The binder covers a surface made of a lysine-rich helix, several strands and a loop on an isochorismatase family protein from Hungatella, modelled here from a sequence that may be a single domain.

Target: MIRRICCAFSDPGLLELLHQHSVTEIEIIGTDGCCCVASSAVDACKSGFHVTLPCEFIGVRNMAKFKERKKKLAEDGITIL

Starting antibody Fv: VH: QVQLQESGPGLVAPSQSLSITCTVSGFSLTHEIVNWVRQPPGKGLEWLGMIVSERYIRYNSALKSRLSISKDNSKSQVFLKMNSLHTDDTARYYCARGDHKGLDYWGQGTTVTVSS VL: DIVLTQSPASLSASVGETVTITCRASGNNIVDLAWYQQKQGKSPQLLVYYYDDLADGVPSRFSGSGSGTQYSLKINSLQPDDFGSYYCQHTSGPYTFGGGTKLEIK

In silico complex, binder last:
């Protein structure tokens, strides 16, 4: 199951609820790509989800910082689109 | 060695359907994203779509109603189907591997002519 | 959707010159922007990704830059092999290509 969540509304209880509803894949969107979005992606990946970041829906303030963060996120197995 | 190769029908009549096969080697189709791009004669490049997984496919919004992309991981093949062909669909069709870091390997392309 | 406007549409230059090709985006802060070279009768080849990172094997006389809505490909000391068409692309949705720039020998 794929679910799209906004990092501005993410909390620890949400990941557990998604597990209980048999969600295995999530998309994370929002602002900022270097902060809330990236942290949420790492946490979800560690919790056993397959994580996708659709950059079309991700706000970025610092271009250079975000491109370096994306390289690290991809190394962690996060799919970046 | 990464390779992609397109195989298509060459000539197709208007209103019919186009089917092109991309055969890949040198990488895992289960782990990599394959894109379709076309180029009308003398014109620029037009992105058609990509397949991330059998359940995650993106299409060019202007062409979405006519396009279908699928793959068979065991055969290392990606398929493009386009319905309701017009003469404007005459182009060289490419498959290419890549994601947000761009399309790093391209096939040589296959020419499809839509003509009566 | 993000529209990419390339300029100029065509450009004539001599070997040894430095040229700059531009790509203007309708959106802001486009990290996932790539540049491609396509020689006559050949498939495109990736030159630049992430707006300013060179792809493997690309000579350092090529460079990408950009911020906000303005992105550029610069080619220093043009070589005979550099003539052809150049395209920018947004490489994360909507994946659109710019209209292209044809670089011709003067």
């Amino acid at each position: 199951m794929i679910r799209r969540i906004c990092c501005a509304f993410s909390d620890p209880g949400l990941l557990e609820l998604l597990h209980q509803h048999s969600v295995t894949e999530i998309e994370i969107i929002g602002t900022d790509g270097c902060c809330c979005v990236a942290s949420s992606a790492v946490d979800a990946c560690k919790s056993g989800f397959h994580v996708t970041l659709p950059c079309e829906f991700i706000g970025v303030r610092n271009m250079a910082k975000f491109k370096e963060r994306k390289k690290k996120l991809a190394e962690d197995g996060i799919t970046i689109l | 060695q990464v390779q992609l190769q397109e195989s298509g029908p060459g000539l197709v009549a208007p209103s019919q359907s186009l089917s092109i096969t991309c055969t890949v080697s040198g990488f895992s189709l289960t782990h990599e994203i394959v894109n379709w791009v076309r180029q009308p004669p003398g014109k620029g490049l037009e992105w058609l779509g990509m397949i991330v997984s059998e359940r995650y496919i993106r299409y060019n919004s202007a062409l979405k109603s006519r396009l279908s992309i699928s793959k068979d991981n065991s055969k290392s093949q990606v398929f493009l189907k386009m319905n309701s062909l017009h003469t404007d669909d005459t182009a060289r069709y490419y498959c290419a591997r890549g994601d947000h870091k761009g399309l790093d390997y391209w096939g040589q392309g296959t020419t499809v002519t839509v003509s009566s | 959707d993000i529209v990419l406007t390339q300029s100029p549409a065509s450009l004539s230059a001599s070997v040894g010159e430095t040229v700059t090709i531009t790509c203007r985006a309708s959106g802001n802060n486009i990290v996932d922007l790539a540049w491609y070279q396509q020689k006559q009768g050949k498939s495109p080849q990736l030159l630049v990704y992430y707006y300013d990172d060179l792809a493997d094997g690309v000579p350092s006389r090529f460079s990408g830059s950009g911020s906000g809505t303005q992105y550029s490909l610069k080619i220093n000391s043009l070589q005979p092999d550099d003539f052809g068409s150049y395209y920018c692309q947004h490489t994360s949705g909507p994946y659109t290509f710019g209209g292209g720039t044809k670089l011709e020998i003067k």

All structures and binding outcomes are computed, and none has been checked by experiment. Numbering is sequential along each chain, and residues without a heavy-chain or light-chain label belong to the target. Each round is compared with the parent, the best design up to that point.

Round 1 combines heavy-chain R55K in CDR-H2 with light-chain D32P in CDR-L1. The original residues form salt bridges with Glu25 and Lys70, respectively. Predicted affinity after these substitutions stands below that of the parent, and the complex cannot be modelled reliably. Lysine keeps its position positive, whereas proline removes a charge and constrains the backbone, but either could be responsible.

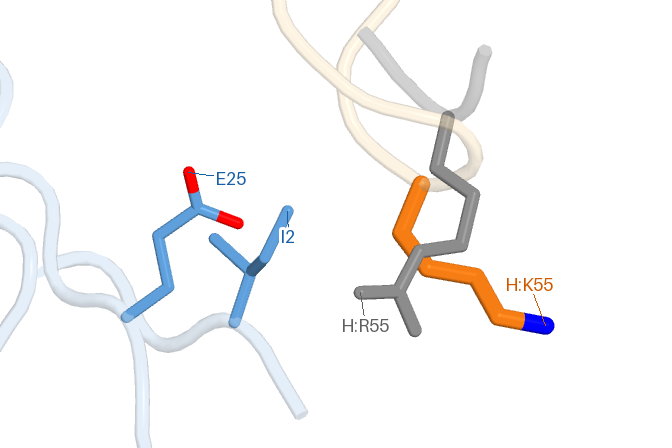
Heavy-chain R55K near target Ile2 and Glu25, with the old side chain gray, the new one orange and target residues blue. Dashes in these pictures mark polar contacts in a single prediction; the discussion ignores those that don't recur across predictions.

Round 2 pairs heavy-chain I33Y with light-chain N29Y. The isoleucine grazes Leu81, while the asparagine hydrogen-bonds to the Val60 backbone and rests against Met63. This variant is expected to bind less avidly than the parent. Its placement is uncertain, so crowding by the larger rings is only a possibility.

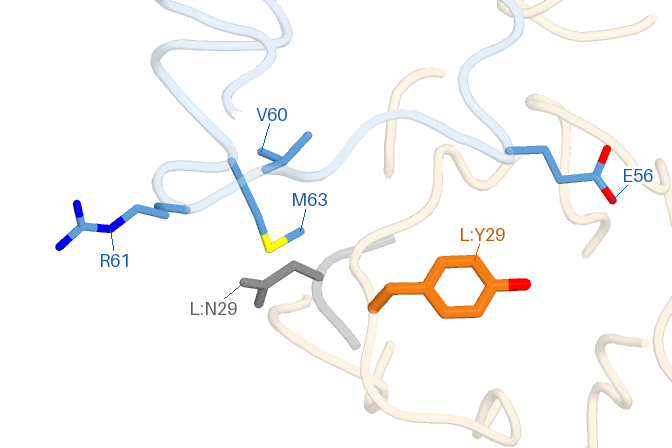
Light-chain N29Y, laid onto the earlier design's pose, with target Val60, Arg61 and Met63.

Round 3 introduces heavy-chain R55L and D99F, replacing the arginine paired with Glu25 and a CDR-H3 aspartate that brushes Ile80. The prediction places the variant below the parent. No dependable binding mode emerges to show why exchanging these charges for hydrophobic groups is unfavorable.

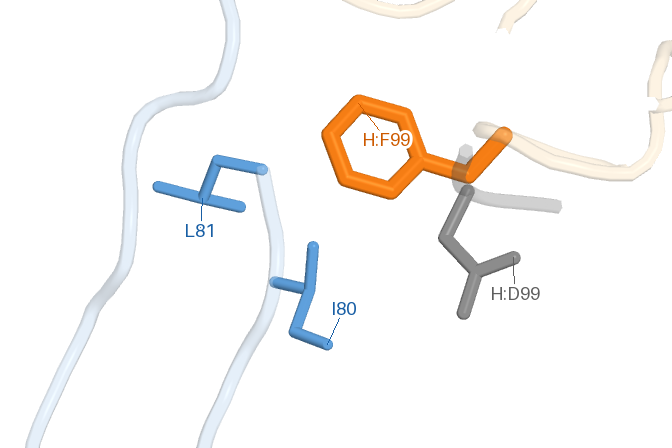
Heavy-chain D99F with target Ile80 and Leu81.

Round 4 tests heavy-chain R58Y and light-chain S92W. The arginine forms a salt bridge with Glu56, and the serine, in CDR-L3, lightly touches Cys55 and Leu81. With both introduced, computed affinity falls. The geometry is unresolved, but tyrosine cannot supply the ion pair, and tryptophan may be too large for the serine's site.

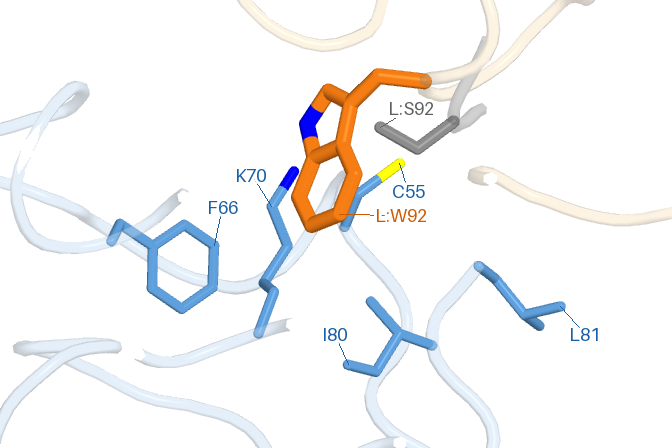
Light-chain S92W with target Cys55, Lys70 and Leu81.

Round 5 makes light-chain Y50L and G93R. The CDR-L2 tyrosine lies against Lys67, Lys70 and Lys71, and the glycine just reaches Glu56. Modelled affinity stands below that of the parent, with no trustworthy pose. Leucine may cover the long lysine side chains less well than an aromatic ring, or the loop may need its glycine.

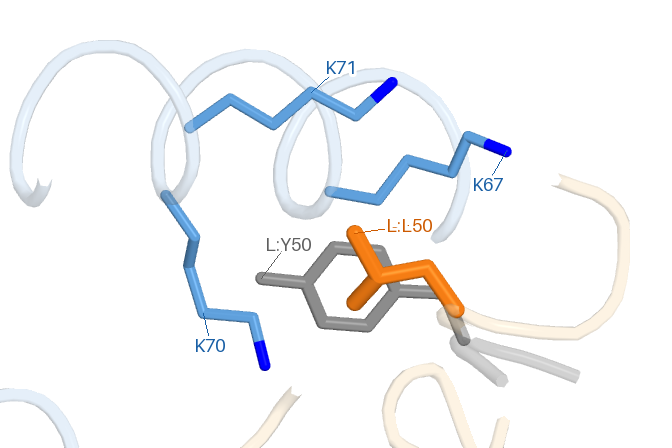
Light-chain Y50L with target Lys67, Lys70 and Lys71.

Round 6 alters CDR-H2 with heavy-chain V52I and Y56P. The valine packs against Leu81, while the tyrosine hydrogen-bonds to Glu27 and also contacts Thr52 and Leu81. The variant is predicted to bind about as avidly as the parent, which is retained. Isoleucine only skims Thr79 and Leu81, and proline has no lasting contact. Heavy-chain Arg55 gains a hydrogen bond to Thr52, which may partly compensate, although heavy-chain Glu54 now sits near the like charge of Glu25.

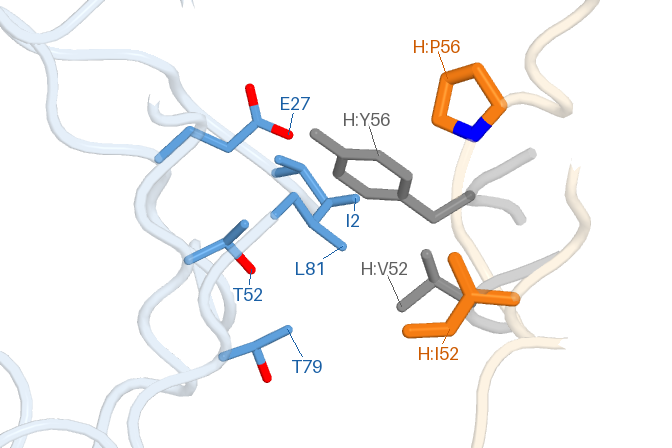
Heavy-chain Y56P and V52I with target Glu27, Thr52, Thr79 and Leu81.

Round 7 brings together light-chain D32N and P94I, replacing the acidic partner of Lys70 and a proline at the fringe of Glu56. The computation ranks this pair below the parent and yields no reliable complex. Asparagine is close to aspartate in shape but neutral, so loss of the salt bridge is a plausible cause.

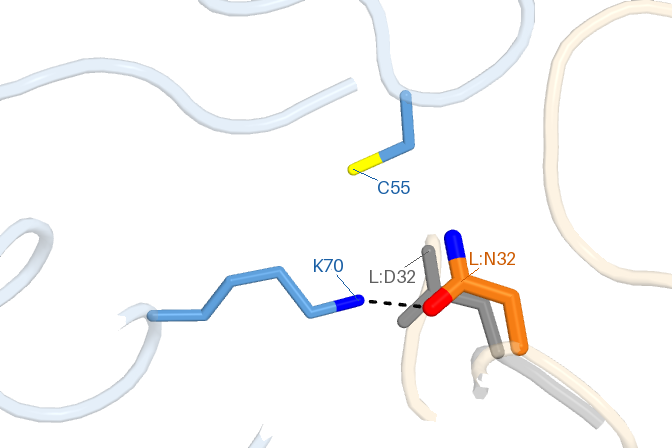
Light-chain D32N with target Cys55 and Lys70.

Round 8 applies light-chain N29F and D53S. The asparagine engages Val60 and Met63, and the aspartate forms salt bridges with Lys67 and Lys71. With these substitutions, predicted affinity holds roughly steady, and the parent stays. Phenylalanine finds no stable partner, serine scarcely reaches the lysines, and neighboring light-chain packing on the helix thins. New hydrogen bonds, from heavy-chain Ser53 to Glu25 and heavy-chain His100 to the Ile80 backbone, may offset the losses.

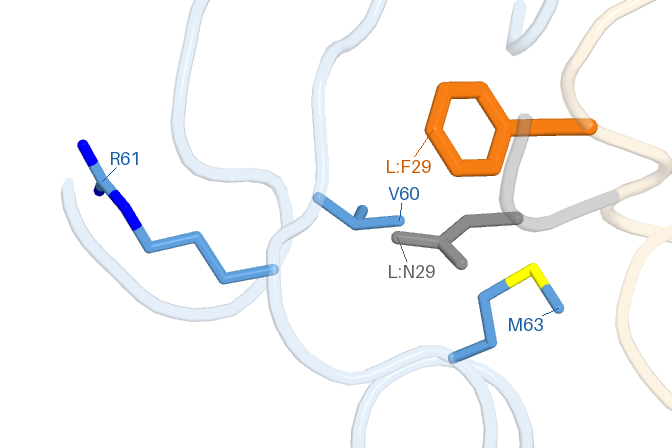
Light-chain N29F with target Val60, Arg61 and Met63.

Round 9 combines heavy-chain V34L, at a CDR-H1 position without persistent target contact, and light-chain S92V, at the serine bordering Cys55 and Leu81. Predicted affinity stands far above that of the parent, and this variant becomes the new parent. The leucine stays out of contact, while the new valine packs against Cys55, a nonpolar neighbor suited to a small branched side chain.

The pose also shifts. Heavy-chain His31 now lies against Glu25 and His50 and hydrogen-bonds to the latter, while heavy-chain Arg55 loses its salt bridge and heavy-chain Tyr56 its hydrogen bond to Glu27 and packing on Thr52. The gain may reflect this reseating as a whole and cannot be assigned to either substitution alone.

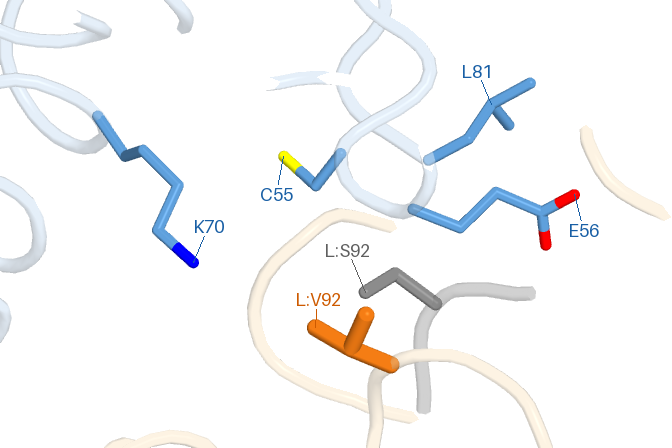
Light-chain S92V with target Cys55, Glu56, Lys70 and Leu81.

Round 10 pairs heavy-chain V52L with light-chain N29S. The valine rests on Leu81, and the asparagine now only grazes Met63. The variant is expected to bind less avidly than the parent. Leucine reaches both Thr79 and Leu81, but serine has no consistent contact, and heavy-chain His100 loses its packing against Lys71 and Ala74. The added local contact may come at the cost of fit elsewhere.

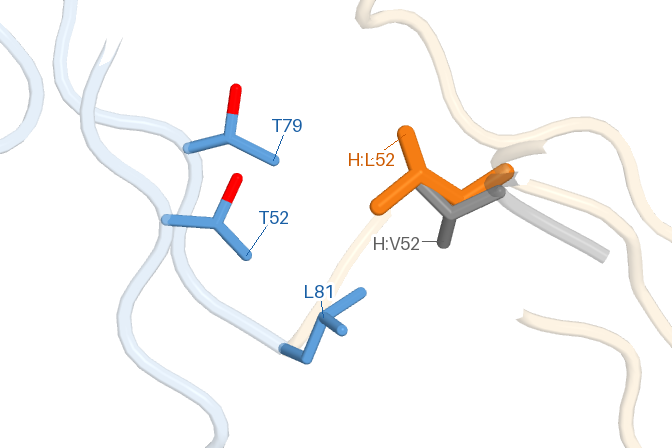
Heavy-chain V52L with target Thr52, Thr79 and Leu81.

Round 11 introduces light-chain D32W and Y49K, replacing the aspartate paired with Lys70 and a framework tyrosine that brushes Lys71. The prediction places the variant far below the parent, without a credible docking geometry. Removing an acid and adding a base beside a lysine-rich helix probably works against charge complementarity, and the indole may also crowd the site.

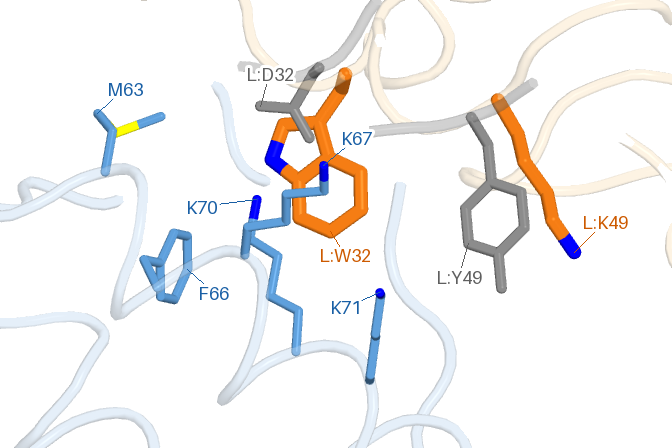
Light-chain D32W and Y49K with target Lys67, Lys70 and Lys71.

Round 12 tests heavy-chain V52R and R55Y, where the old residues pack against Leu81 and Ile2, respectively. With both introduced, computed affinity falls steeply. Tyrosine keeps the Ile2 contact, but the new arginine leaves Leu81 and merely skirts Ile2 and Thr52. Heavy-chain His31 loses contact with Glu25 and Thr79, and heavy-chain His100 with Lys71. A long, charged side chain appears ill suited to the hydrophobic site at Leu81.

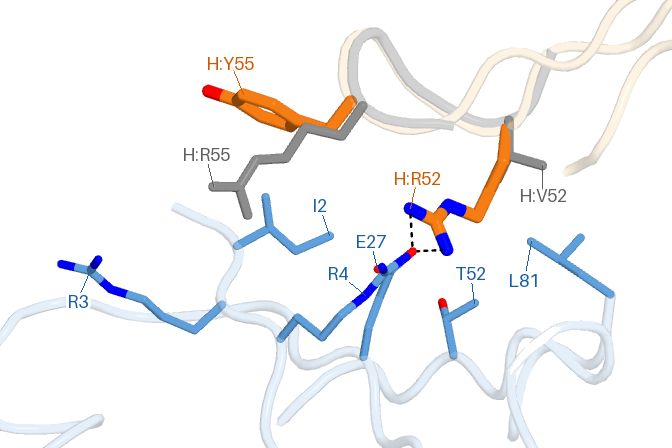
Heavy-chain V52R and R55Y with target Ile2, Thr52 and Leu81.

Round 13 makes heavy-chain H31Y and R58M. The histidine packs against Glu25 and His50, hydrogen-bonds to His50 and has a backbone hydrogen bond with Thr79. The arginine pairs with Glu56 but lies near the like-charged Arg4. Modelled affinity stands below that of the parent. Tyrosine keeps the packing without the hydrogen bonds, and methionine hardly reaches Glu56. Heavy-chain Met50 gains contact with Leu81, while heavy-chain His100 and light-chain Tyr50 lose contacts on the helix. The lost polar interactions may outweigh any relief of repulsion.

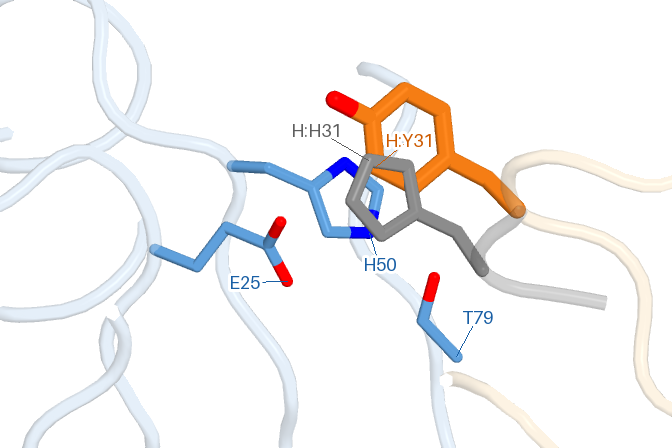
Heavy-chain H31Y with target Glu25, His50 and Thr79.

Round 14 combines heavy-chain H31R, at the histidine engaging Glu25, His50 and Thr79, with light-chain D32N, at the partner of Lys70. The variant is predicted to bind far less avidly than the parent. Arginine makes no sustained contact, and asparagine holds Lys70 by a hydrogen bond in place of the salt bridge. Heavy-chain Tyr56 returns to Glu27 and Thr52 but leaves Pro54, and heavy-chain Ile33 leaves Leu81. Weakening contacts on both the strands and the helix probably unsettles the pose.

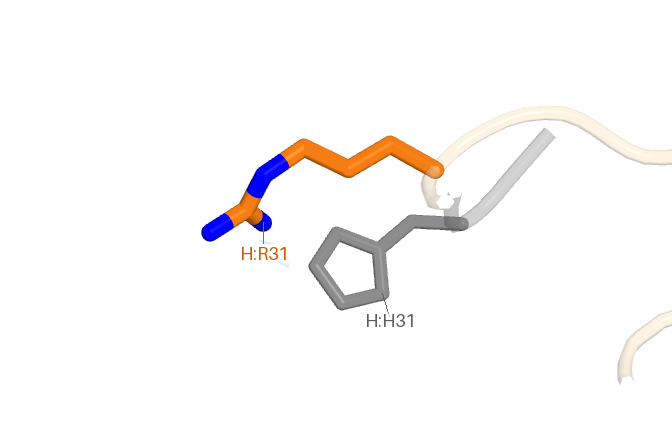
Heavy-chain H31R, with the old binder laid onto the new pose and no target residue close enough to be drawn.

Round 15 pairs heavy-chain H100N with light-chain A55E. The CDR-H3 histidine packs against Lys71, Ala74 and Ile80, whereas the alanine has no regular target contact. The computation places the variant above the parent, and both substitutions are carried forward. Asparagine hydrogen-bonds to Lys70, makes a backbone-to-backbone hydrogen bond with Ile80, and packs against Ile80 and Leu81. Heavy-chain Tyr56 regains its bond to Glu27, while heavy-chain His31 loses its hydrogen bonds. The smaller amide may let the loop settle against the strand, though the glutamate, still out of contact, could contribute through overall charge.

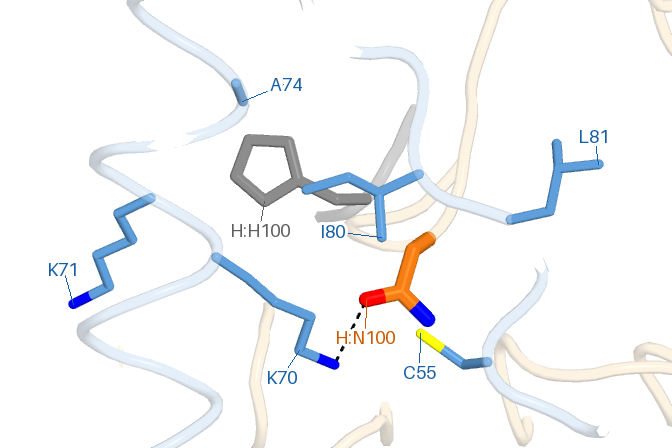
Heavy-chain H100N with target Lys70, Ile80 and Leu81.

Round 16 introduces light-chain V31W and P94I. The valine lies against Met63 and Lys67, and the proline now has no stable contact. With these substitutions, predicted affinity rises, and both are kept. Tryptophan packs against Met63 alone, and isoleucine remains out of contact. The hydrogen bond from heavy-chain Tyr56 to Glu27 is lost, as is a backbone hydrogen bond between light-chain Tyr50 and Lys67. An indole can pack favorably against methionine, but the contacts do not clearly explain the gain.

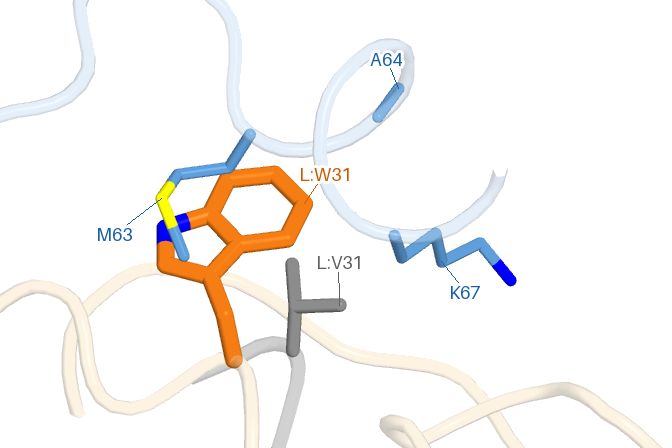
Light-chain V31W with target Met63, Ala64 and Lys67.

The best design overall carries heavy-chain V34L and H100N with light-chain V31W, A55E, S92V and P94I. Its predicted binding is far better than that of the starting Fv, and its interface is modelled with confidence.

Final design: VH: QVQLQESGPGLVAPSQSLSITCTVSGFSLTHEILNWVRQPPGKGLEWLGMIVSERYIRYNSALKSRLSISKDNSKSQVFLKMNSLHTDDTARYYCARGDNKGLDYWGQGTTVTVSS VL: DIVLTQSPASLSASVGETVTITCRASGNNIWDLAWYQQKQGKSPQLLVYYYDDLEDGVPSRFSGSGSGTQYSLKINSLQPDDFGSYYCQHTVGIYTFGGGTKLEIK

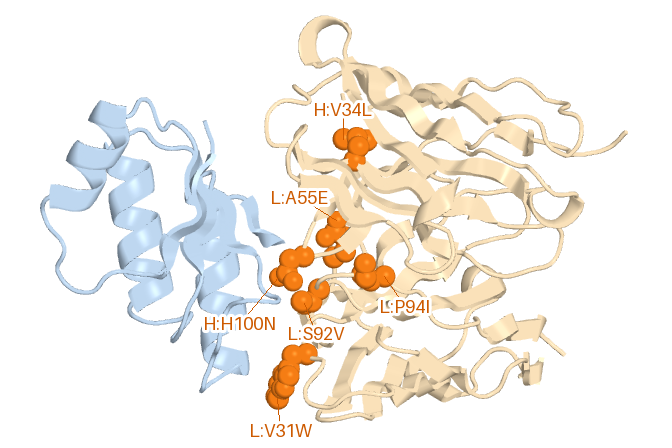
The whole final complex, with the target pale blue, the binder pale orange and side chains that differ from the start as orange spheres.

On the helix, the predictions favor acidic and aromatic partners. Light-chain Asp32 pairs with Lys70, light-chain Asp52 and Asp53 with Lys67, and light-chain Asp53 also with Lys71. Light-chain Tyr50 and Tyr51 cover the lysines, and light-chain Trp31 covers Met63. On the strands, they favor compact hydrophobic residues against Leu81, at heavy-chain positions 33 and 52. Heavy-chain Asn100 links Lys70 to the Ile80 backbone, and heavy-chain His31, hydrogen-bonded again in the final model, engages His50 and Thr79. At the loop, they favor a small nonpolar side chain, light-chain Val92, against Cys55, and a positive one, heavy-chain Arg58, opposite Glu56.

Because substitutions come in pairs, these preferences are inferences. The salt bridge to Glu25 and the hydrogen bond to Glu27 appear dispensable, whereas every variant lacking light-chain Asp32, heavy-chain His31 or heavy-chain Arg58 fares worse. The predictions argue against replacing those residues, adding positive charge beside the helix, or placing a long or charged side chain against Leu81.